# A helical minibinder for a bacterial GA module-containing protein

The binder covered a largely helical face of a bacterial GA module-containing protein, where exposed aliphatic side chains lay among polar residues and flanking loops. This 83-residue minibinder met the surface with its first and third helices. All structures and outcomes here are computational predictions, and none comes from an assay.

Target sequence: AKNNANQRLSTLDNLNNAQKGAVTGNINQAHTVAEVTQAIQTAQELNTAMGNLKNSLNDKDTTLGSQDFADADPEKKNAYNEAVRNAENILNKSTGTNVPKDQVEAAMNQV

Starting binder: DSDETADELDELIIELAEELTGADLEEALELAKTYVKKGAAILEKAKEEGVSPEDIEEYIEIYENLISVAKKIIELKEEEEES

Predicted starting complex, target first:
């Protein structure tokens, strides 16, 4: 179920620094107030997706760490480890790149 | 402390953008003045606390972005009323 105790939208706490910079850049490139509103809404949706990606790492690490799963299927172990590494790269505050919502969700699905 | 100051200024930018887009032009002009003053107060407090020159330069850049966003949104709202 979706968590209804949401982070305040104006903080965008889950975004990495590159994503935050892109929000300011998108606002400065807008041609209408409606485009500014859309840029803010896009950033809010991205922030939610980044939060979901962060949360997916908490649950998956716990589940797989408590099972002998790694020994049973090395291709699945390798795929999971790669997905976790990719997610952590995206989430990194200082070094993460400006990854849009669709790619954040794709990374989450691979975890 | 310096990370907290930068985060506070960044949060003002987003809050300002949300508030200005949702207001009519007269309200947006007053809100812009309020947010610019809030940002200036944050920057002045950091200077009084004696943070490093490198940190001050970072905070000034963020403050300039706050002003730029405010000006951009006001310009767009003025264009709406002229058309």
């Amino acid at each position: 179920a979706k968590n209804n105790a949401n982070q305040r939208l104006s903080t965008l706490d889950n975004l990495n620094n590159a994503q935050k910079g892109a929000v300011t850049g998108n606002i400065n490139q807008a041609h209408t107030v409606a485009e500014v509103t859309q840029a803010i809404q896009t950033a809010q949706e991205l922030n939610t997706a980044m939060g979901n990606l962060k949360n997916s790492l908490n649950d998956k690490d716990t589940t797989l760490g408590s099972q002998d799963f790694a020994d049973a299927d090395p291709e699945k172990k390798n795929a999971y480890n790669e997905a976790v590494r990719n997610a952590e790269n995206i989430l990194n505050k200082s070094t993460g790149t400006n990854v849009p919502k669709d790619q954040v969700e794709a990374a989450m699905n691979q975890v | 402390d310096s990370d907290e100051t930068a985060d506070e200024l960044d949060e003002l930018i987003i809050e300002l953008a949300e508030e200005l887009t949702g207001a009519d032009l007269e309200e947006a002009l007053e809100l812009a003045k309020t947010y610019v003053k809030k940002g200036a107060a944050i920057l002045e407090k950091a200077k009084e606390e004696g943070v490093s020159p490198e940190d001050i330069e970072e905070y000034i850049e963020i403050y300039e972005n706050l002003i730029s966003v405010a000006k951009k949104i006001i310009e767009l709202k003025e264009e709406e009323e002229e058309s």

At the start, binder helix 1 ran from the target's Ser10 and Leu12 across to Ile40, Val36 and Val33. Helix 3 covered the target's Ile27, Asn28 and the stretch from Ala30 to Val33. A script chose the changes, all in the binder, and each candidate was compared with the baseline, the best design up to that point.

## The early turns of helix 1 and the rim of helix 3

The E11D candidate scored above the starting design. Binder position 11 still held a negative charge near the target's Asp13, but binder Asp7 gained salt bridges to the target's Lys20 and Lys93. The shorter side chain may have let helix 1 settle closer to those lysines. E11D entered the baseline.

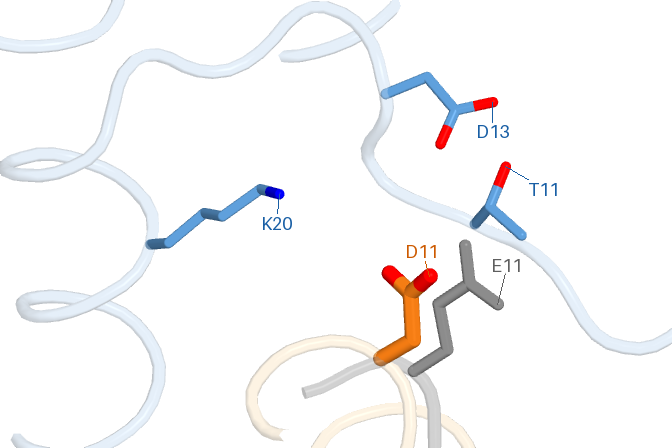
E11D near target Thr11, Asp13 and Lys20, with the old side chain gray, the new one orange and target residues blue. The close-ups each come from a single predicted structure, whose polar contacts are dashed; only those that persist from model to model count as bonds in the text.

With D7T/I14M/A17I, computed binding went down. Binder Ile17 reached target Ile27 as well as Ile40, and Met14 kept the contact with target Leu12. Binder Thr7, however, found no lasting partner, and the loss of its predecessor's salt bridges may have outweighed the added packing.

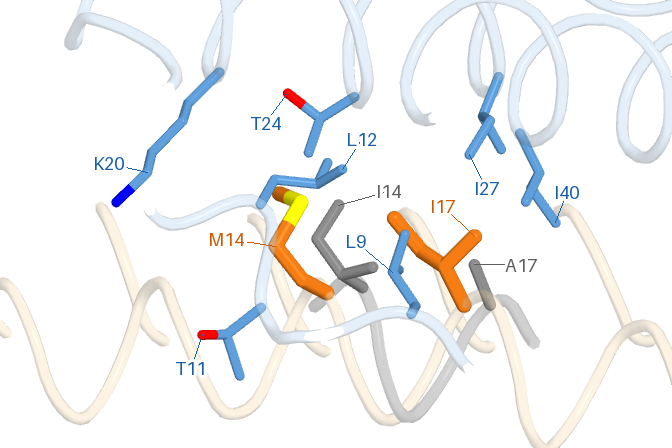
I14M and A17I beside target Leu12, Ile27 and Ile40.

K47S/I56W/L76I came out far behind in the prediction, and the binder could not be placed reliably. Of these positions, only binder Leu76 had been in steady contact, lying against target Ala30, His31 and Thr32. Isoleucine branches nearer the backbone and may have fitted poorly there, although the other changes could have disturbed the fold.

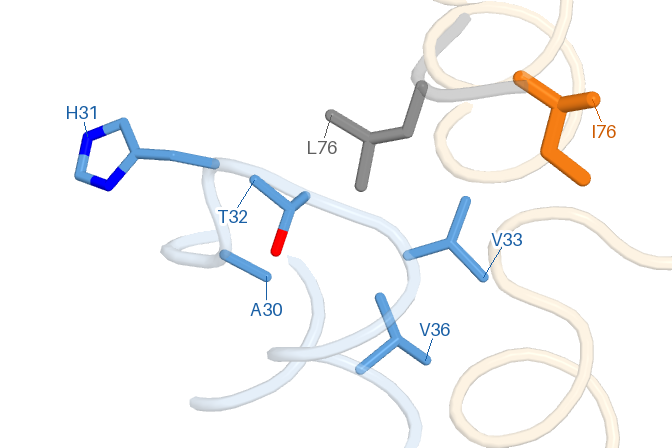
L76I overlaid on the baseline pose, near target Ala30, His31 and Thr32.

D10E was expected to hurt binding. Binder Asp10 had rested against target Lys20, whereas the longer glutamate only grazed Lys20 and Thr24. Binder Asp11 picked up a salt bridge to that lysine, but Asp7 lost its bridges, apparently a poor exchange.

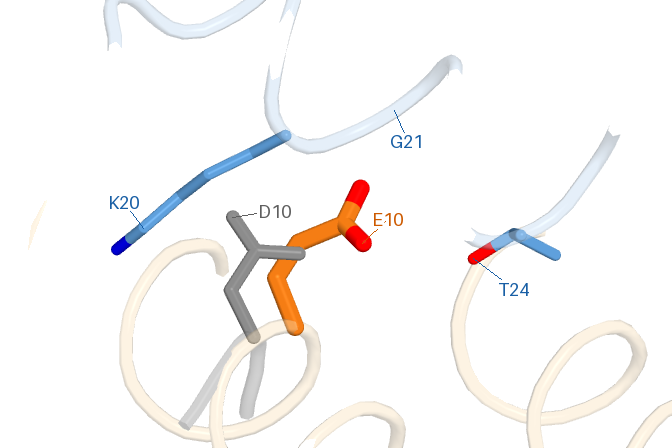
D10E with target Lys20, Gly21 and Thr24.

Computed binding went up with D7T/D10Y/A17I. Binder Tyr10 spread over target Asn17, Lys20 and Gly21, where glycine's lack of a side chain leaves room for a flat ring. Binder Thr7 traded the former salt bridges for a hydrogen bond to target Asn17, and binder Ile17 spanned target Ile27 and Ile40. Binder Asp11 also paired with target Lys20 and no longer crowded Asp13.

D7T and A17I had appeared in a losing candidate, which suggested that the tyrosine mattered, though it was not isolated here. All three changes were carried forward.

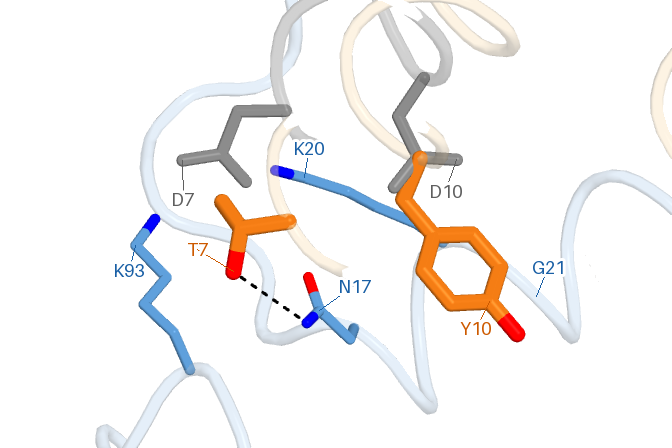
D7T and D10Y with target Asn17, Lys20, Gly21 and Lys93.

## The middle of the interface and its edges

I14L/E18W/N65D scored below the new baseline. Binder Leu14 kept target Leu12, Lys20 and Val23 but let go of Thr11, while binder position 18 moved from target Ser10 to Ile40. Binder Asp65 lost the hydrogen bond that asparagine had made to target Thr24. That loss was a plausible cost, since aspartate lacks the amide's ability to donate one.

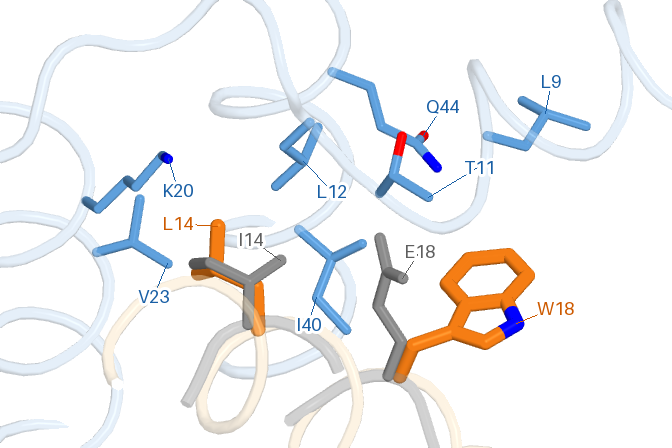
I14L and E18W among target Leu12, Lys20, Val23 and Ile40.

For Y10Q/D11Q/T21L, computed binding fell steeply. Binder Gln10 no longer covered target Gly21, and binder Gln11 replaced the salt bridge to target Lys20 with hydrogen bonds to Thr11, Asp13 and Lys20. Binder Leu21 met the same target residues as threonine had, Val36 and Ile40. The new polar contacts seemed not to make up for the ring and the charge.

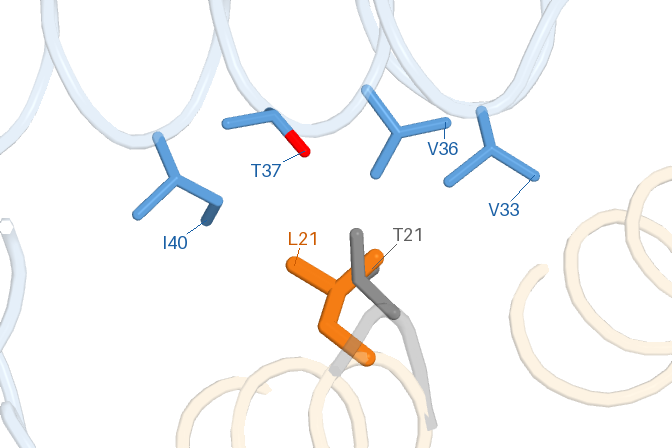
T21L facing target Val33, Val36, Thr37 and Ile40.

S2D/D11G/L76A was expected to hurt badly, and it yielded no dependable model of the complex. Binder Ser2 had only brushed target Ser94, so the other changes were likelier causes. Glycine removed the partner of target Lys20 and tends to loosen a helix, while alanine offered little to cover target Ala30 through Thr32.

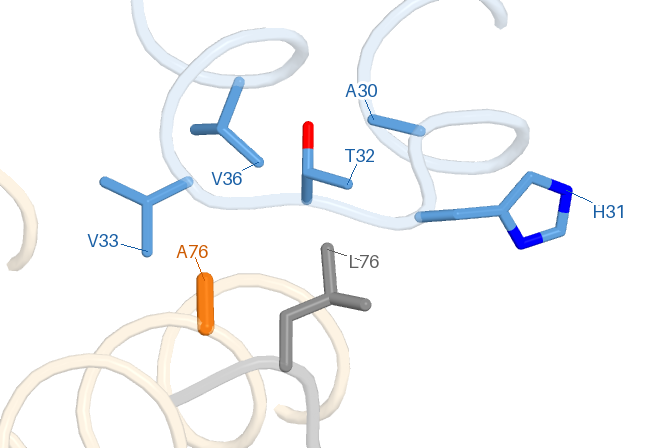
L76A beside the target stretch from Ala30 to Val33.

The prediction put S2L/I17M/V69A far behind, with its binding position unresolved. In the baseline, binder Ile17 had touched target Ile27 and Ile40, and binder Val69 had met target Thr24. A flexible methionine and a small alanine may together have left this central region poorly filled.

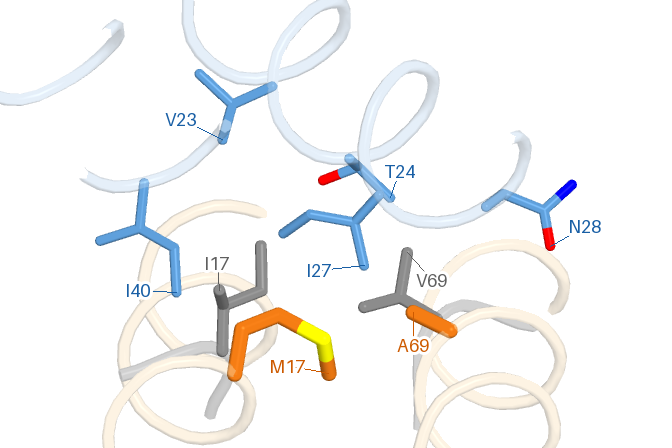
I17M and V69A near target Thr24, Ile27 and Ile40.

## Binder position 10 and the helix 3 face

Y10Q/E18L/V69S scored far below the baseline. Binder Gln10 retained only target Lys20, and the smaller, polar Ser69 hardly reached target Thr24 and Asn28. Binder Leu18 added target Leu9 and Ile40 to the existing Ser10 contact, but that apparently did not offset the thinner packing elsewhere.

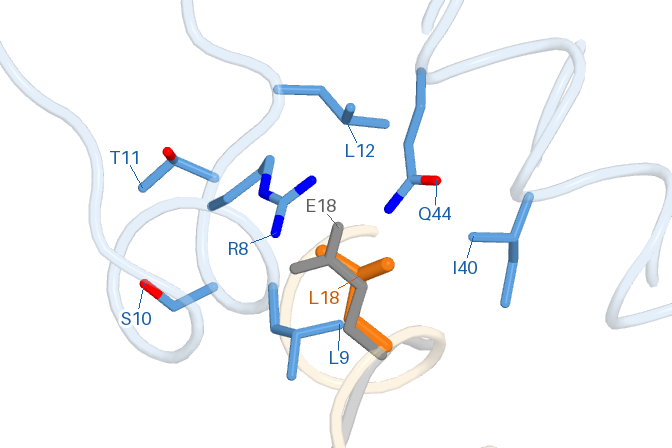
E18L with target Leu9, Ser10 and Ile40.

Y10W alone sent computed binding sharply down. Tryptophan touched the same target residues as tyrosine, Asn17, Lys20 and Gly21, so the contacts did not explain the drop. An aromatic ring was not sufficient, and its size or shape may have mattered.

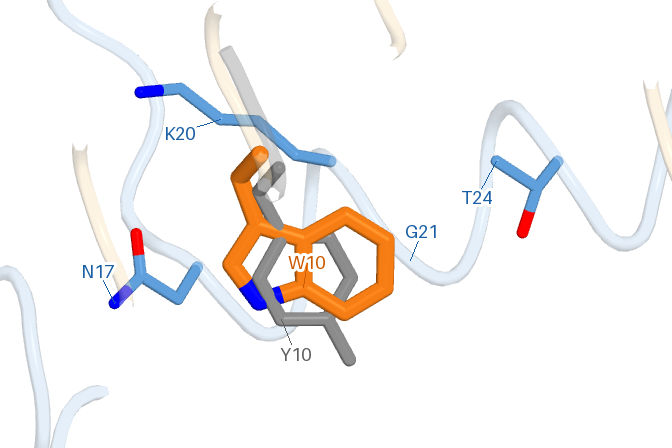
Y10W over target Asn17, Lys20 and Gly21.

Y10W/K72V/L76Y also finished far behind in the prediction, without a trustworthy docked structure. Valine could not supply the side-chain hydrogen bond from binder Lys72 to the backbone of target Ala30, and tyrosine put a bulky ring where binder Leu76 had lain. Because Y10W was damaging alone, the cost of these helix 3 changes remained unclear.

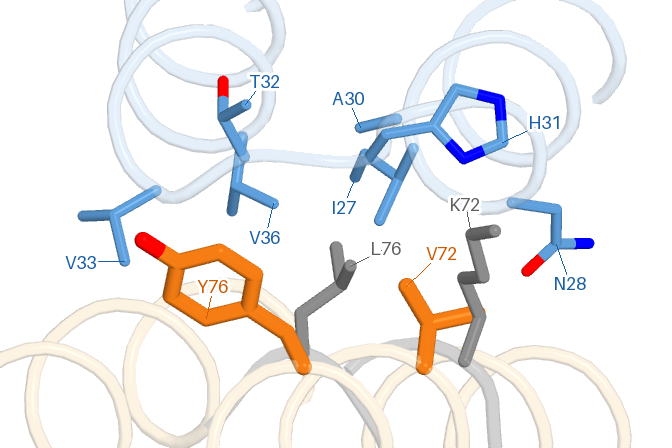
L76Y and K72V near target Ile27, Asn28, Ala30 and His31.

Y10T was expected to hurt a great deal. The short threonine kept target Lys20 but missed Asn17 and Gly21, and binder Ile14 lost its own contact with that lysine. This single change suggested that tyrosine both covered the patch and supported the packing a helical turn away.

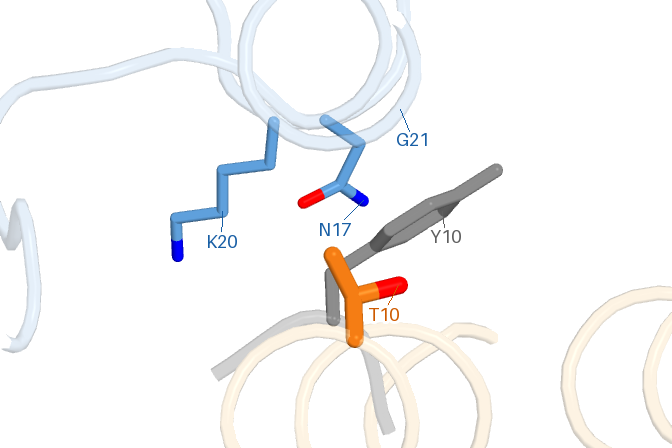
Y10T opposite target Asn17, Lys20 and Gly21.

## Helix 1 along the target's loop

I14M/E15D/K38R came out ahead in the prediction. Binder Met14 held target Leu12, Lys20 and Val23 but released Thr11, which was taken up by binder Asp15, whose predecessor had only skimmed target Leu9. Binder Glu18 regained a hydrogen bond to target Gln44 that it had made at the start. Binder position 38, on helix 2, stayed out of contact. A closer fit along the loop may explain the gain, though no change could be credited alone. All three joined the baseline.

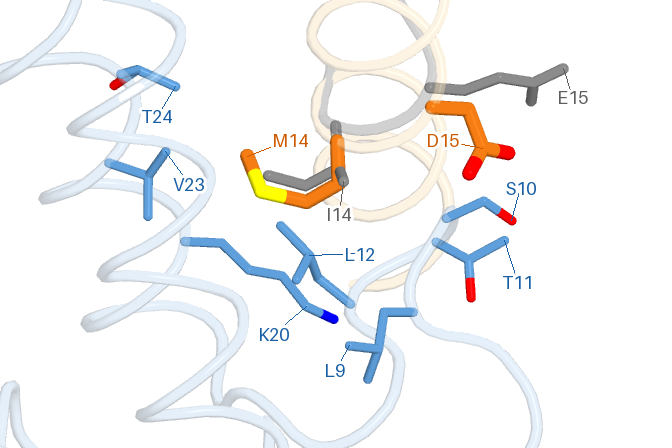
I14M and E15D with target Thr11, Leu12, Lys20 and Val23.

E18L/G22E/K72R scored about level with this baseline, which was kept. Binder Leu18 exchanged target Leu12 and the Gln44 hydrogen bond for contacts with Leu9 and Thr11, while binder Glu22 stayed clear of the target. Binder Arg72, long and positive like lysine, preserved the contact with target Asn28 and the bond to the Ala30 backbone.

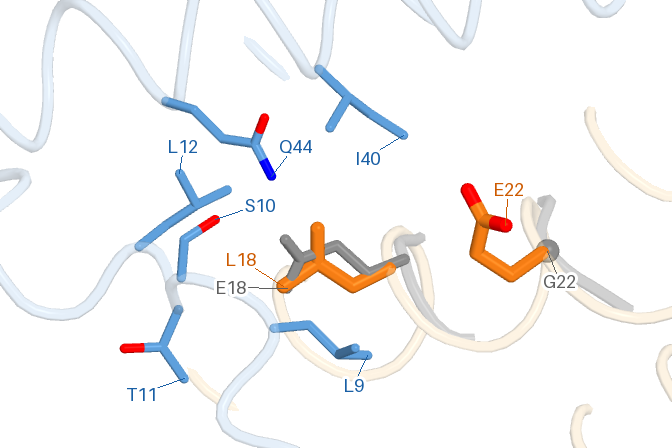
E18L and G22E near target Leu9, Thr11, Leu12 and Gln44.

Computed binding dropped far with D1V/E18D/E80D. Binder Asp18 formed a salt bridge with target Arg8, abandoning Leu12 and Gln44, and binder Thr21 lost target Val36. Binder Val1 gave up a faint contact with target Ser94, and Asp80 still met target Val33. Since leucine had also forgone the Gln44 bond without a net penalty, a shift of helix 1 seemed a likelier cause than that bond alone.

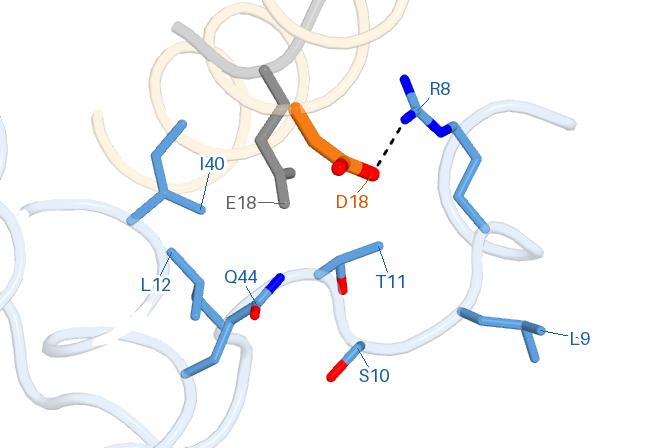
E18D with target Arg8, Leu12 and Gln44.

A6V/E18L/K72R left computed binding essentially unchanged and was not adopted. Binder Val6 made fuller contact with target Asn17 than alanine had, Leu18 lay against target Ser10 and Leu12, and Arg72 again stood in for lysine. These gains may have been balanced by lost hydrogen bonds from the binder to target Gln44 and Ser94.

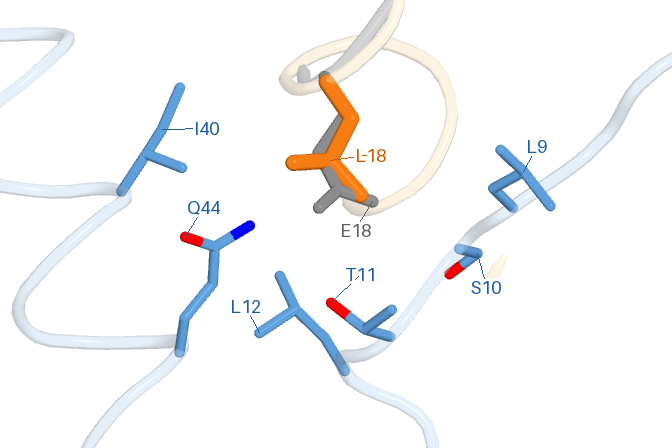
E18L beside target Ser10, Leu12 and Gln44.

D3E/E18L/T21A was expected neither to help nor to hurt, so the baseline stayed. Binder Glu3 touched target Ser94 without the earlier backbone hydrogen bond, and binder Leu18 lay against target Thr11 and Leu12, without the Gln44 bond. Binder Ala21 lost target Val36 and scarcely reached Ile40, but binder Ile73 picked up Val36, perhaps compensating.

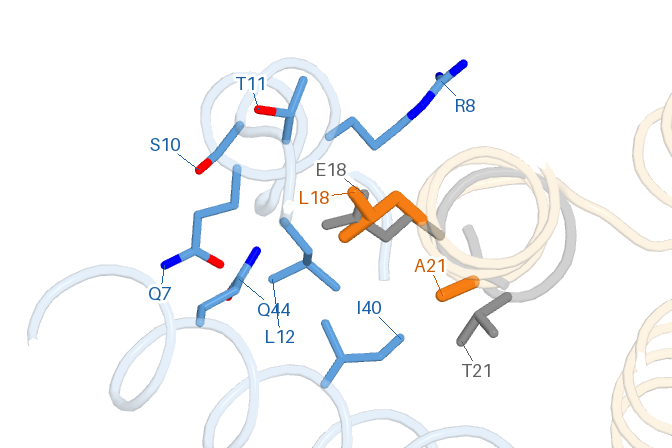
E18L and T21A near target Thr11, Leu12, Ile40 and Gln44.

## The interface as a whole

The best design carried D7T/D10Y/E11D/I14M/E15D/A17I/K38R. It scored far above the starting binder, and its interface was predicted with confidence.

Final binder: DSDETATELYDLIMDLIEELTGADLEEALELAKTYVKRGAAILEKAKEEGVSPEDIEEYIEIYENLISVAKKIIELKEEEEES

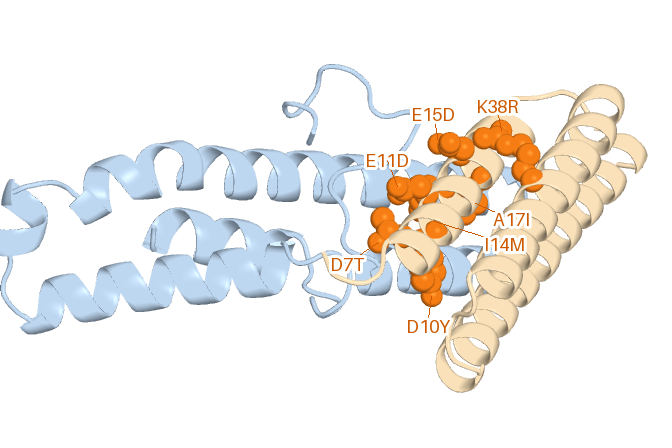
The final complex, with the target pale blue, the binder pale orange and side chains that differ from the start as orange spheres.

The predictions favored tyrosine at binder position 10, over target Asn17, Lys20 and Gly21. Around it, the best design used binder Thr7 to hydrogen-bond with target Asn17 and binder Asp11 to pair with target Lys20. Nonpolar side chains filled the middle, with binder Met14 against target Leu12 and Val23 and binder Ile17 across target Ile27 and Ile40. Binder Asp15 met target Thr11 at the edge. Most of these arrived in groups, so their separate contributions were uncertain.

On helix 3, the favored designs kept binder Asn65 and Val69 at target Thr24, Ser68 at target Asn28, and Ile73 at target Ile27. They also had a long, basic hydrogen-bond donor at position 72 for the target's Ala30 backbone, and leucine at 76 against target Ala30 through Thr32. Position 18 accepted glutamate or leucine, and position 21 threonine or, in one combination, alanine.

The predictions argued most directly against tryptophan or threonine in place of binder Tyr10. With less certainty, because other changes came along, they also disfavored glutamine there, removing the charge at 11, aspartate at 18, shrinking Val69 and replacing Leu76.